What a DUF4911 domain-containing protein from Calditrichota asks of an antibody

Target, DUF4911 domain-containing protein: MQNLIKEMQKVKVYELEPQQLDDLLASAEIIFERDTLISGFIRILKYNNYFITQETTDKNKVVLRLYKSEEEARALVNDHLDTYDQMWDGCGCRVDYYA

Starting antibody, with each chain numbered from 1: VH: EVQLVESGGGLVQPGGSLRLSCAASGFTLSDYFMHWVRQAPGKGLEWVASIYAKFSFTSYADSVKGRFTISADTSKNTAYLQMNSLRAEDTAVYYCARDKGDLPGDWYFAYWGQGTLVTVSS VL: DIQMTQSPSSLSASVGDRVTITCRASQSIGLNLAWYQQKPGKAPKLLIYSYNNLQSGVPSRFSGSRSGTDFTLTISSLQPEDFATYYCQQFRGLTATFGQGTKVEIK

Modelled complex:
């Protein structure tokens, strides 16, 4: 985990190898998780004083972002969820995915 | 190797119609947003329209809403832009593009065709 | 709609110079900004995504930075092949907007 955080501090968007996702989820506390129904799961992870946003796509890519505040991580996740919700509502698919 | 090839450009009178094609290879078109971006001669880039065929989702710039229709034929791995009621200000090179594909709504246009010229002139 | 204002509109510089191009968003776009290079007669090429991530194959002399809604593209040591027009581009709400471009001319 500490080496990963050092690498994430060098960039704003970090691509994790998909096979490393289970180890990541085991190494941190999941404080938010939602199935986007469009692009896989979106999560916020907590490790020490860091907050990590994690998104997994249906193409099995794992994208991470590092924040020092929960507020910043939640703001990013809410922005991305608004986009995913617009795509879901606009496609004419199931509009009751919360049911 | 990802490749995008535009075709269908040409000379057309104001009020006319034209259909552009973007033939894709090296990936399954319906798994990505596909985009049209245009550039008037000597001018900057302007996003026009996008489609995510898997979810039948389309989005348009305000300047073309009601006149242009983006579509896809997944069996031919090809996207289309139907342009109706053409105006002189629609004169541009039209590029087909695909984003990086990391996240559906993250529109970083990583792959571009070479463009097709549309000239709308009397 | 979100406006993207680039400056300068054009500049002239010598090989080896440090070049800085700025792009201002009319409202917050978070980190959702890309930089493109376009040479005459060619399609645009993605240089930087998510404001500071270098696209694969792009030389390390290119970098991006952000302060609020102000974004900067820097070329640390201008090379002859960097003669081109540069565009910023944002996306939000499944729409996209480009800046008007900055033409970089080599003296």
């Amino acid at each position: 985990m500490q080496n990963l955080i050092k690498e994430m501090q060098k960039v704003k968007v970090y691509e994790l190898e998909p096979q490393q996702l289970d180890d990541l989820l085991a190494s941190a506390e999941i404080i938010f998780e939602r199935d986007t129904l469009i692009s896989g799961f979106i999560r916020i992870l907590k490790y020490n004083n860091y907050f990590i946003t994690q998104e997994t796509t249906d193409k099995n890519k794992v994208v991470l972002r590092l924040y020092k505040s929960e507020e910043e991580a939640r703001a990013l996740v809410n922005d991305h969820l608004d986009t995913y919700d617009q795509m879901w509502d606009g496609c004419g698919c199931r509009v009751d995915y919360y049911a | 190797e990802v490749q995008l090839v535009e075709s269908g450009g040409g000379l057309v009178q104001p009020g006319g119609s034209l259909r552009l094609s973007c033939a894709a290879s090296g990936f399954t078109l319906s798994d990505y947003f596909m985009h049209w971006v245009r550039q008037a001669p000597g001018k900057g880039l302007e996003w026009v329209a996008s489609i995510y065929a898997k979810f039948s989702f389309t989005s348009y710039a305000d300047s073309v809403k009601g006149r242009f229709t983006i579509s896809a034929d997944t069996s031919k791995n090809t996207a289309y832009l139907q342009m109706n009621s053409l105006r002189a200000e629609d004169t541009a090179v039209y590029y087909c593009a695909r984003d990086k594909g990391d996240l559906p709504g993250d529109w970083y246009f990583a792959y571009w065709g070479q463009g097709t010229l549309v000239t709308v002139s009397s | 709609d979100i406006q993207m204002t680039q400056s300068p509109s054009s500049l002239s510089a010598s090989v080896g110079d440090r070049v800085t191009i700025t792009c201002r968003a009319s409202q917050s776009i978070g980190l959702n900004l890309a930089w493109y290079q376009q040479k005459p007669g060619k399609a645009p090429k993605l240089l930087i995504y998510s404001y500071n991530n270098l696209q694969s194959g792009v030389p390390s002399r290119f970098s991006g930075s952000r302060s609020g809604t102000d974004f900067t593209l820097t070329i640390s040591s201008l090379q002859p092949e960097d003669f081109a027009t540069y565009y910023c581009q944002q996306f939000r709400g499944l729409t996209a907007t480009f800046g008007q471009g900055t033409k970089v001319e080599i003296k």

Nothing here was tested in a laboratory; the structures and the effects on binding are all a model's predictions.

Q: Trial 1 makes two heavy-chain changes to the starting template. K54R, in CDR-H2, replaces a lysine that forms a salt bridge with target D58. L103Y, in CDR-H3, replaces a leucine resting against target E55 and T57, on a strand. Does the pair help?

A: It is disfavored by the calculation, and the template stays as it is. The model gives no placement it trusts for either new side chain, so the contacts cannot explain the drop. K54R keeps the positive charge, while L103Y adds bulk and a hydroxyl, so the tyrosine is perhaps the likelier problem.

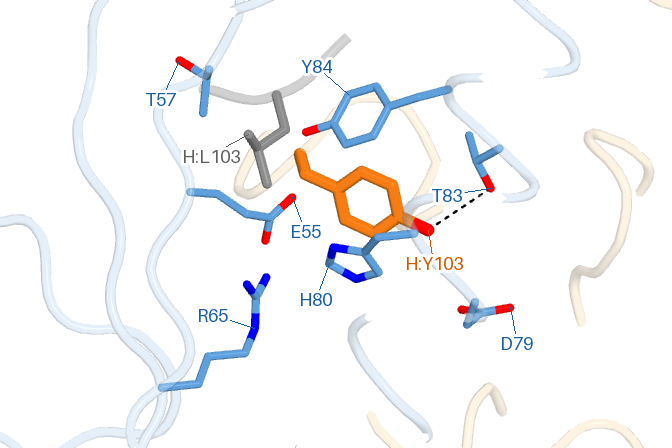
Heavy-chain L103Y in CDR-H3, old side chain gray and new one orange, with target residues including E55, T57 and Y84 in blue. These views use one predicted model apiece and draw its polar contacts as dashes; the discussion ignores those that don't recur across predictions.

Q: Trial 2 stays in CDR-H3. Heavy-chain G105A acts where a glycine only grazes target T83, and heavy-chain D106E lengthens an acid that forms a salt bridge with target R65. What should one extra carbon at each position do?

A: Predicted affinity increases by a large margin, and both changes enter the template. A105 now lies against H80, T83 and Y84 on a target helix. E106 keeps its salt bridge with R65 and adds a hydrogen bond to H80. The likely reason is extra contact surface facing the helix, though the trial does not say which change matters more.

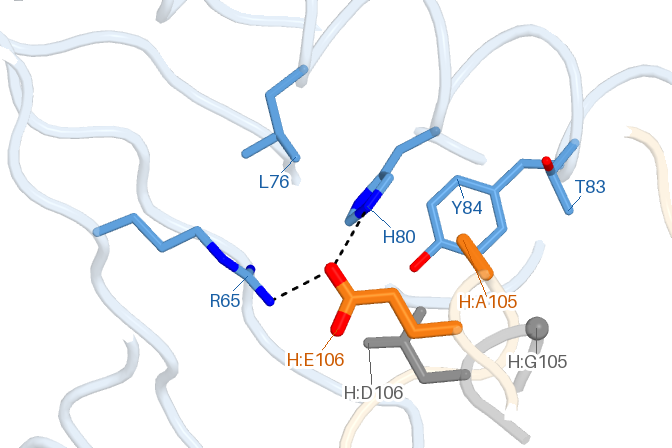
Heavy-chain G105A and D106E, shown with target R65, H80, T83 and Y84.

Q: Trial 3 moves to the light chain. In CDR-L1, G30N replaces a glycine without steady contact, and L31I replaces a leucine lying against target Y67. In CDR-L2, Y51I replaces a tyrosine that only brushes target K12. Is the trio worth having?

A: It is predicted to be advantageous, and all three changes are carried forward. N30 hydrogen-bonds to Y67 and rests on L76, I31 reaches K12 and R65, and I51 sits more firmly against K12. The heavy-chain E106 bond to H80 is lost. Asparagine offers a side chain where glycine has none, which may contribute, but the three effects are not separated.

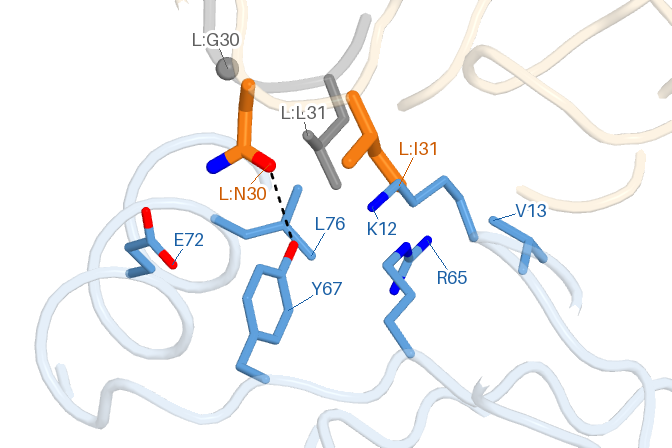
Light-chain G30N and L31I in CDR-L1, with target K12, R65, Y67 and L76 among the residues drawn.

Q: Trial 4 pairs one change from each chain. Heavy-chain Y52T, in CDR-H2, removes an aromatic ring that rests on target M87. Light-chain L94R, in CDR-L3, puts a charge where leucine touches target T83 and Q86. Can the template absorb both?

A: Predicted affinity decreases, so neither change is kept. T52 has no steady contact with the target. R94 gains a hydrogen bond to Q86 but no longer rests on T83. Threonine is much smaller than tyrosine, which probably explains the lost contact with M87; how much of the drop belongs to R94 is unknown.

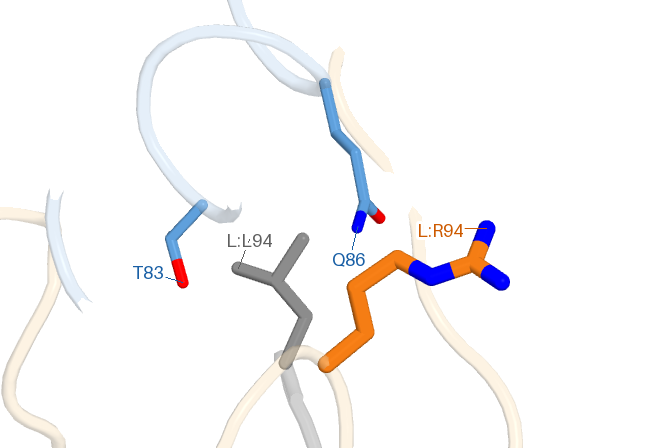
Light-chain L94R in CDR-L3, beside target T83 and Q86.

Q: Trial 5 combines heavy-chain Y32W, in CDR-H1, with light-chain N30V. Y32 rests on target K59; N30 hydrogen-bonds to Y67 and lies against L76. What happens when one ring grows and one polar group disappears?

A: Almost nothing: the pair is predicted to be tolerated, with no gain to justify carrying it forward. W32 still rests on K59, while V30 has no steady contact. Nearby, light-chain I31 shifts from K12 toward L76. Valine cannot replace asparagine's side-chain hydrogen bond, yet the contacts do not show why losing it costs so little here.

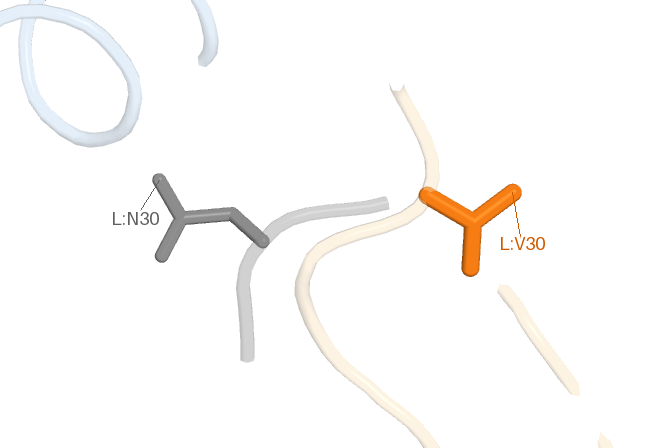
Light-chain N30V, with the old binder laid onto the new pose and no target residue close enough to be drawn.

Q: Trial 6 makes three changes. Heavy-chain A105G removes the methyl group touching H80, T83 and Y84. Heavy-chain E106D shortens the acid that pairs with R65 and rests on H80. Light-chain I31T replaces an isoleucine lying against K12 and R65. How does the trio fare?

A: It is disfavored by the calculation, and the template is unchanged. G105 and T31 only graze the target, whereas D106 still holds its salt bridge with R65. Less nonpolar surface at 105 and 31 is a reasonable explanation, but the aspartate cannot be cleared or blamed from this trial.

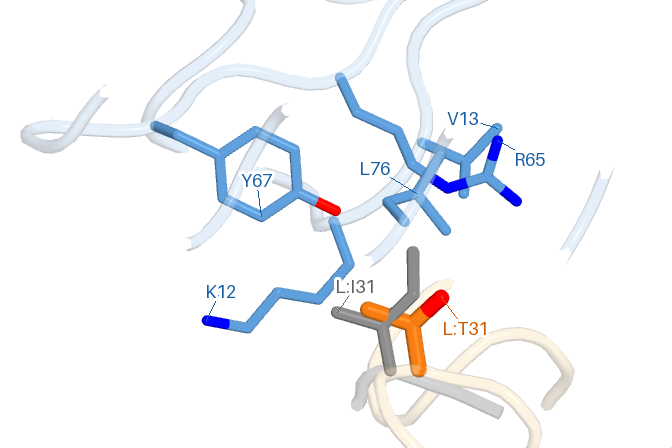
Light-chain I31T in CDR-L1, near target K12, R65, Y67 and L76.

Q: Trial 7 joins heavy-chain Y32L to light-chain S50W. Y32 rests on K59, and S50, in CDR-L2, is a small residue against target V13. Is a much larger side chain at 50 an opportunity?

A: The model predicts a damaging result, and the template stands. W50 does touch more of the target: K12, V13, R65 and L76. But L32 loses K59, N30 loses its hydrogen bond to Y67, and I31 loses K12. Tryptophan's bulk may disturb its light-chain neighbors, so more contact at one position need not mean a better whole.

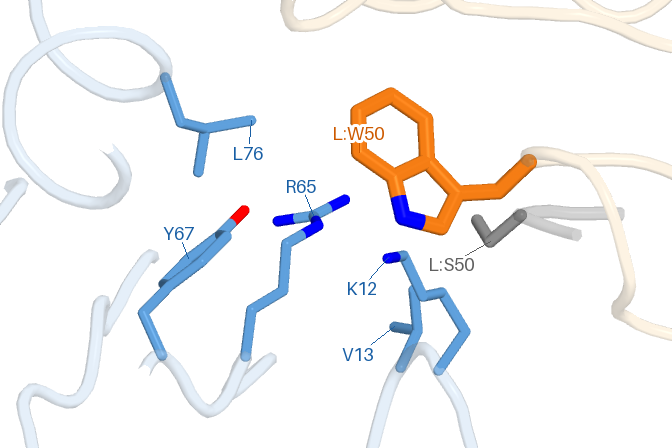
Light-chain S50W in CDR-L2, surrounded by target K12, V13, R65 and L76.

Q: Trial 8 makes two light-chain changes. N32D, in CDR-L1, adds a negative charge where asparagine just brushes target L76. L94I, in CDR-L3, reshapes a leucine resting on T83 and Q86. Would a new charge pair pay its way?

A: Not in this combination: predicted affinity decreases, and both changes are dropped. D32 does form a salt bridge with target R65, but I94 only skims T83 and Q86. N30 also loses its bond to Y67, and I31 its contacts with K12 and R65. The new charge attraction probably does not repay these losses.

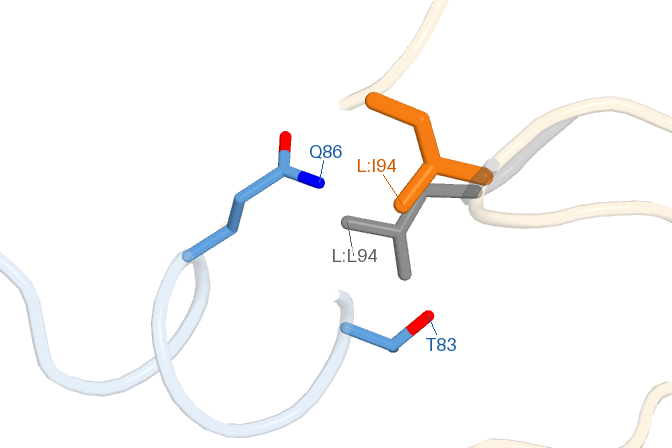
Light-chain L94I in CDR-L3, facing target T83 and Q86.

Q: Trial 9 makes two heavy-chain changes. Y52F removes only the hydroxyl from the ring against M87. E106D shortens the acid that pairs with R65 and touches H80, returning the residue the starting antibody had. What is the verdict?

A: The calculation favors the pair, and both changes join the template. F52 still rests on M87, while D106 keeps the salt bridge with R65 and gains a hydrogen bond to H80. A purely nonpolar ring may suit methionine better, though the benefit could equally come from position 106.

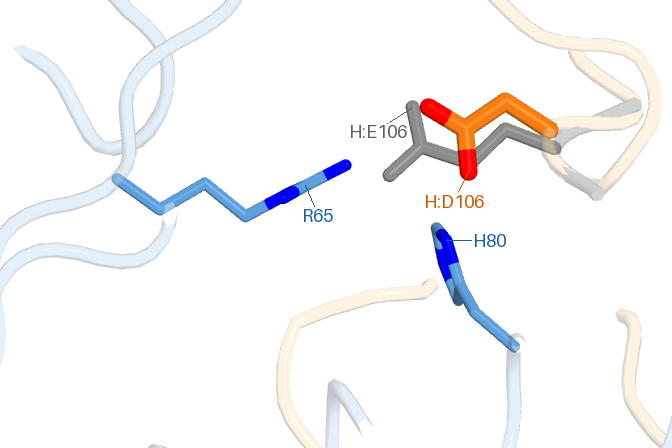
Heavy-chain E106D in CDR-H3, with target R65 and H80.

Q: Trial 10 changes two contact residues. Heavy-chain P104Q replaces a proline resting on Y84 and M87. Light-chain N53Y, in CDR-L2, replaces an asparagine that touches V11 and V13 and whose side chain hydrogen-bonds to the target backbone at K12 and V13. Are these positions flexible?

A: The pair is predicted to be severely damaging, so the template remains. Neither new side chain is placed with confidence, leaving the contacts silent on the cause. Glutamine is more polar than proline and tyrosine far bulkier than asparagine; either mismatch could contribute.

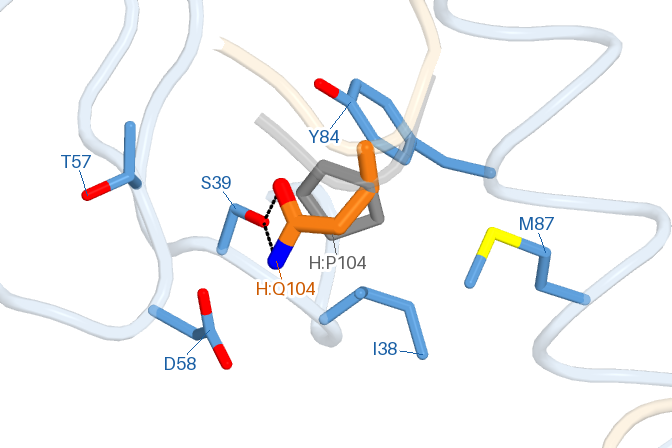
Heavy-chain P104Q in CDR-H3, with target S39, Y84 and M87 among the residues drawn.

Q: Trial 11 pairs heavy-chain Y32H with light-chain G93V. Y32 rests on K59; G93, in CDR-L3, has no steady contact. What might a smaller ring and a new side chain bring?

A: Predicted affinity increases, and the template takes on both. H32 makes no steady contact, but V93 now lies against D79 and D82 on a target helix. Valine supplies a side chain that glycine lacks, making it the more visible source of the gain, though the two changes were not tried apart.

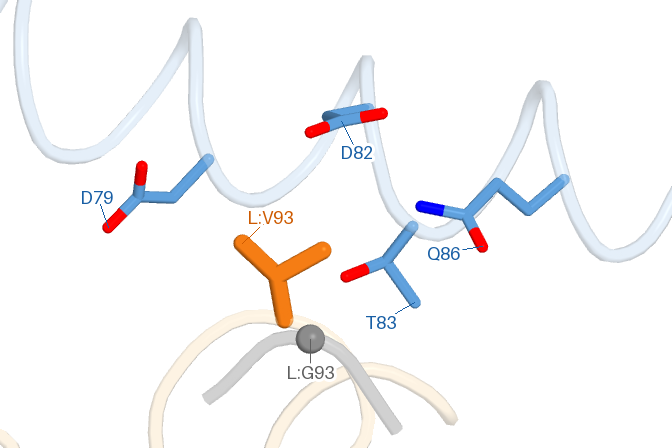
Light-chain G93V in CDR-L3, near target D79, D82, T83 and Q86.

Q: Trial 12 makes three changes. Heavy-chain L103N replaces a leucine against E55, T57 and V63. Light-chain N30M replaces an asparagine that bonds to Y67 and to the backbone of E72. Light-chain V93N replaces the valine resting on D79 and D82. Can new contacts replace the old?

A: The calculation strongly disfavors the trio, and none is kept. N103 hydrogen-bonds to E55 and Y84, and M30 rests on A75, L76 and D79, but N93 has no steady contact. At 103, polar asparagine gives up nonpolar surface beside V63, a plausible part of the loss.

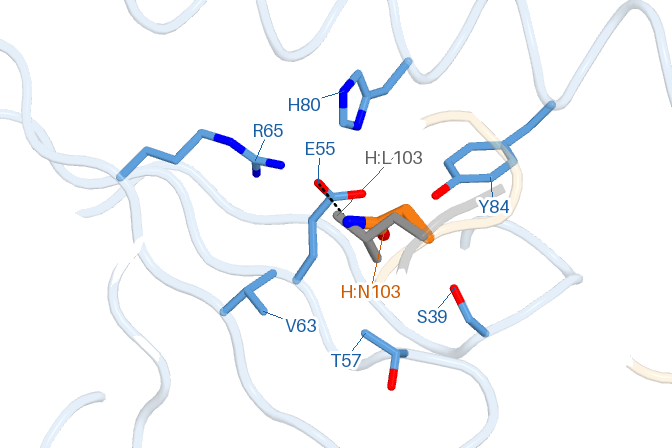
Heavy-chain L103N in CDR-H3, with target E55, T57, V63 and Y84 among the residues drawn.

Q: Trial 13 changes two neighbors in light-chain CDR-L1. I31L alters the shape of a side chain resting on K12 and R65, and N32V makes a residue that grazes L76 nonpolar. Are these gentle substitutions?

A: They are predicted to be highly damaging together, and the template stays put. Neither L31 nor V32 keeps a steady contact, and N30 swaps its bonds to Y67 and the E72 backbone for one to D79. Leucine and isoleucine are similarly nonpolar, so shape is the likelier issue at 31, if that change is responsible.

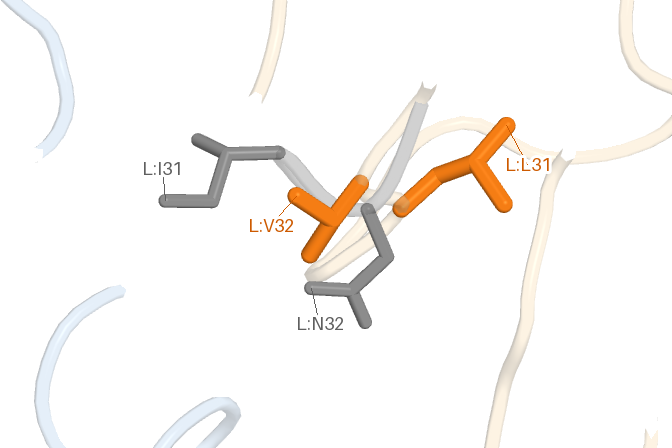
Light-chain I31L and N32V, with the old binder laid onto the new pose and no target residue close enough to be drawn.

Q: Trial 14 makes three changes. Heavy-chain D31E lengthens a CDR-H1 acid without steady contact. Heavy-chain L103K puts a charge where leucine meets E55, T57 and V63. Light-chain S50G removes the small side chain against V13. Does the binding arrangement hold?

A: It does not: the antibody is modelled in a different pose, and predicted affinity decreases sharply. The template is retained. E31 and G50 have no steady contact, and K103 merely skims Q86 and D89. Replacing a nonpolar side chain with a charged one at 103 may be costly, but the shifted pose prevents a clean comparison.

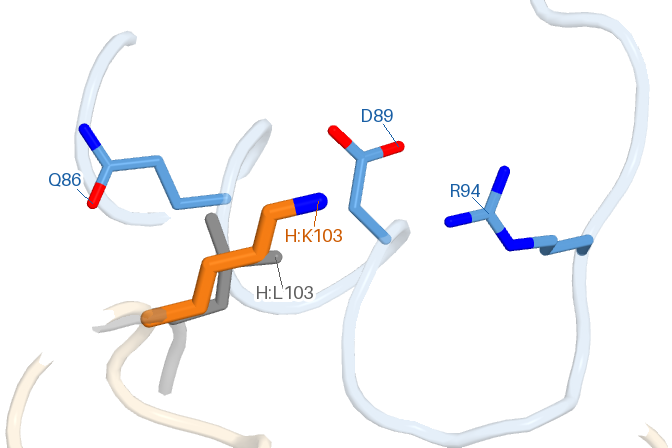
Heavy-chain L103K, with the old binder laid onto the new pose and target Q86, D89 and R94 drawn.

Q: Trial 15 also makes three changes. Heavy-chain D102S replaces an acid lightly touching T57 and K61. Heavy-chain P104L replaces the proline on Y84 and M87. Light-chain S50Y enlarges the serine against V13. Does keeping position 104 nonpolar rescue it?

A: No; the set is predicted to be far worse than the template, which is left unchanged. L104 keeps M87 but loses Y84, while S102 only grazes E15 and T57. Y50 keeps V13 and gains a hydrogen bond to R65, yet D106 loses its bond to H80. Removing the negative charge near K61 is one plausible cost among several.

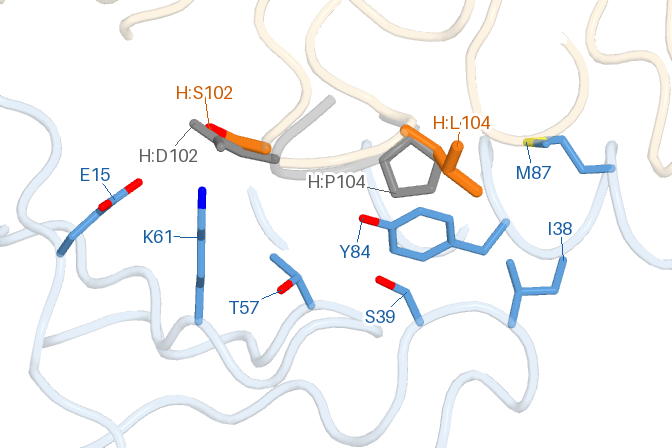
Heavy-chain D102S and P104L in CDR-H3, with target E15, T57, K61, Y84 and M87 among the residues drawn.

The overall best is therefore the template completed in trial 11, predicted to be far better than the starting antibody. It carries heavy-chain Y32H, Y52F and G105A, and light-chain G30N, L31I, Y51I and G93V; heavy-chain position 106 is aspartate again.

Best design: VH: EVQLVESGGGLVQPGGSLRLSCAASGFTLSDHFMHWVRQAPGKGLEWVASIFAKFSFTSYADSVKGRFTISADTSKNTAYLQMNSLRAEDTAVYYCARDKGDLPADWYFAYWGQGTLVTVSS VL: DIQMTQSPSSLSASVGDRVTITCRASQSININLAWYQQKPGKAPKLLIYSINNLQSGVPSRFSGSRSGTDFTLTISSLQPEDFATYYCQQFRVLTATFGQGTKVEIK

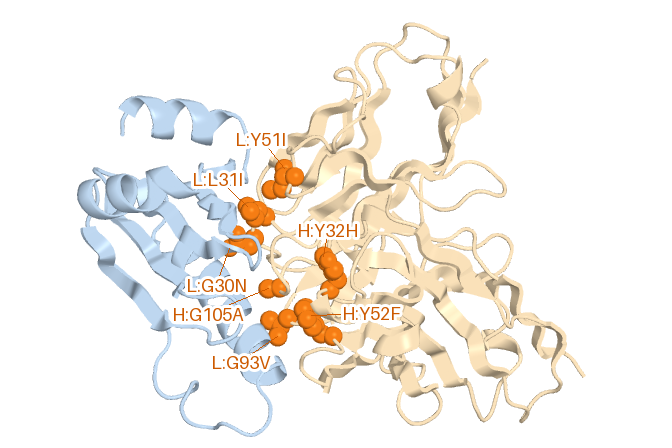
The whole final complex, target pale blue and binder pale orange, with side chains that differ from the start shown as orange spheres.

What does this target want from a binder? The predictions favor a nonpolar heavy-chain surface against its helix and strands: an aromatic residue at 52 for M87, leucine at 103 for E55, T57 and V63, proline at 104 for Y84 and M87, and alanine at 105 for H80, T83 and Y84. Tyrosine, asparagine and lysine at 103 all appear in losing sets, as do glutamine and leucine at 104. Position 106 needs an acid for R65; both lengths occur in favored designs. At 32, contact with K59 seems dispensable.

On the light chain, the predictions favor isoleucine at 31 and 51, small serine at 50, asparagine at 53, valine at 93 and leucine at 94. Asparagine at 30 makes several contacts, but valine's near-neutral result leaves its importance uncertain. Avoid bulk at 50 and 53, polar replacements at heavy-chain 103, and charge gained at the expense of established contacts. Since every trial combined changes, these are leanings rather than proven rules for single residues.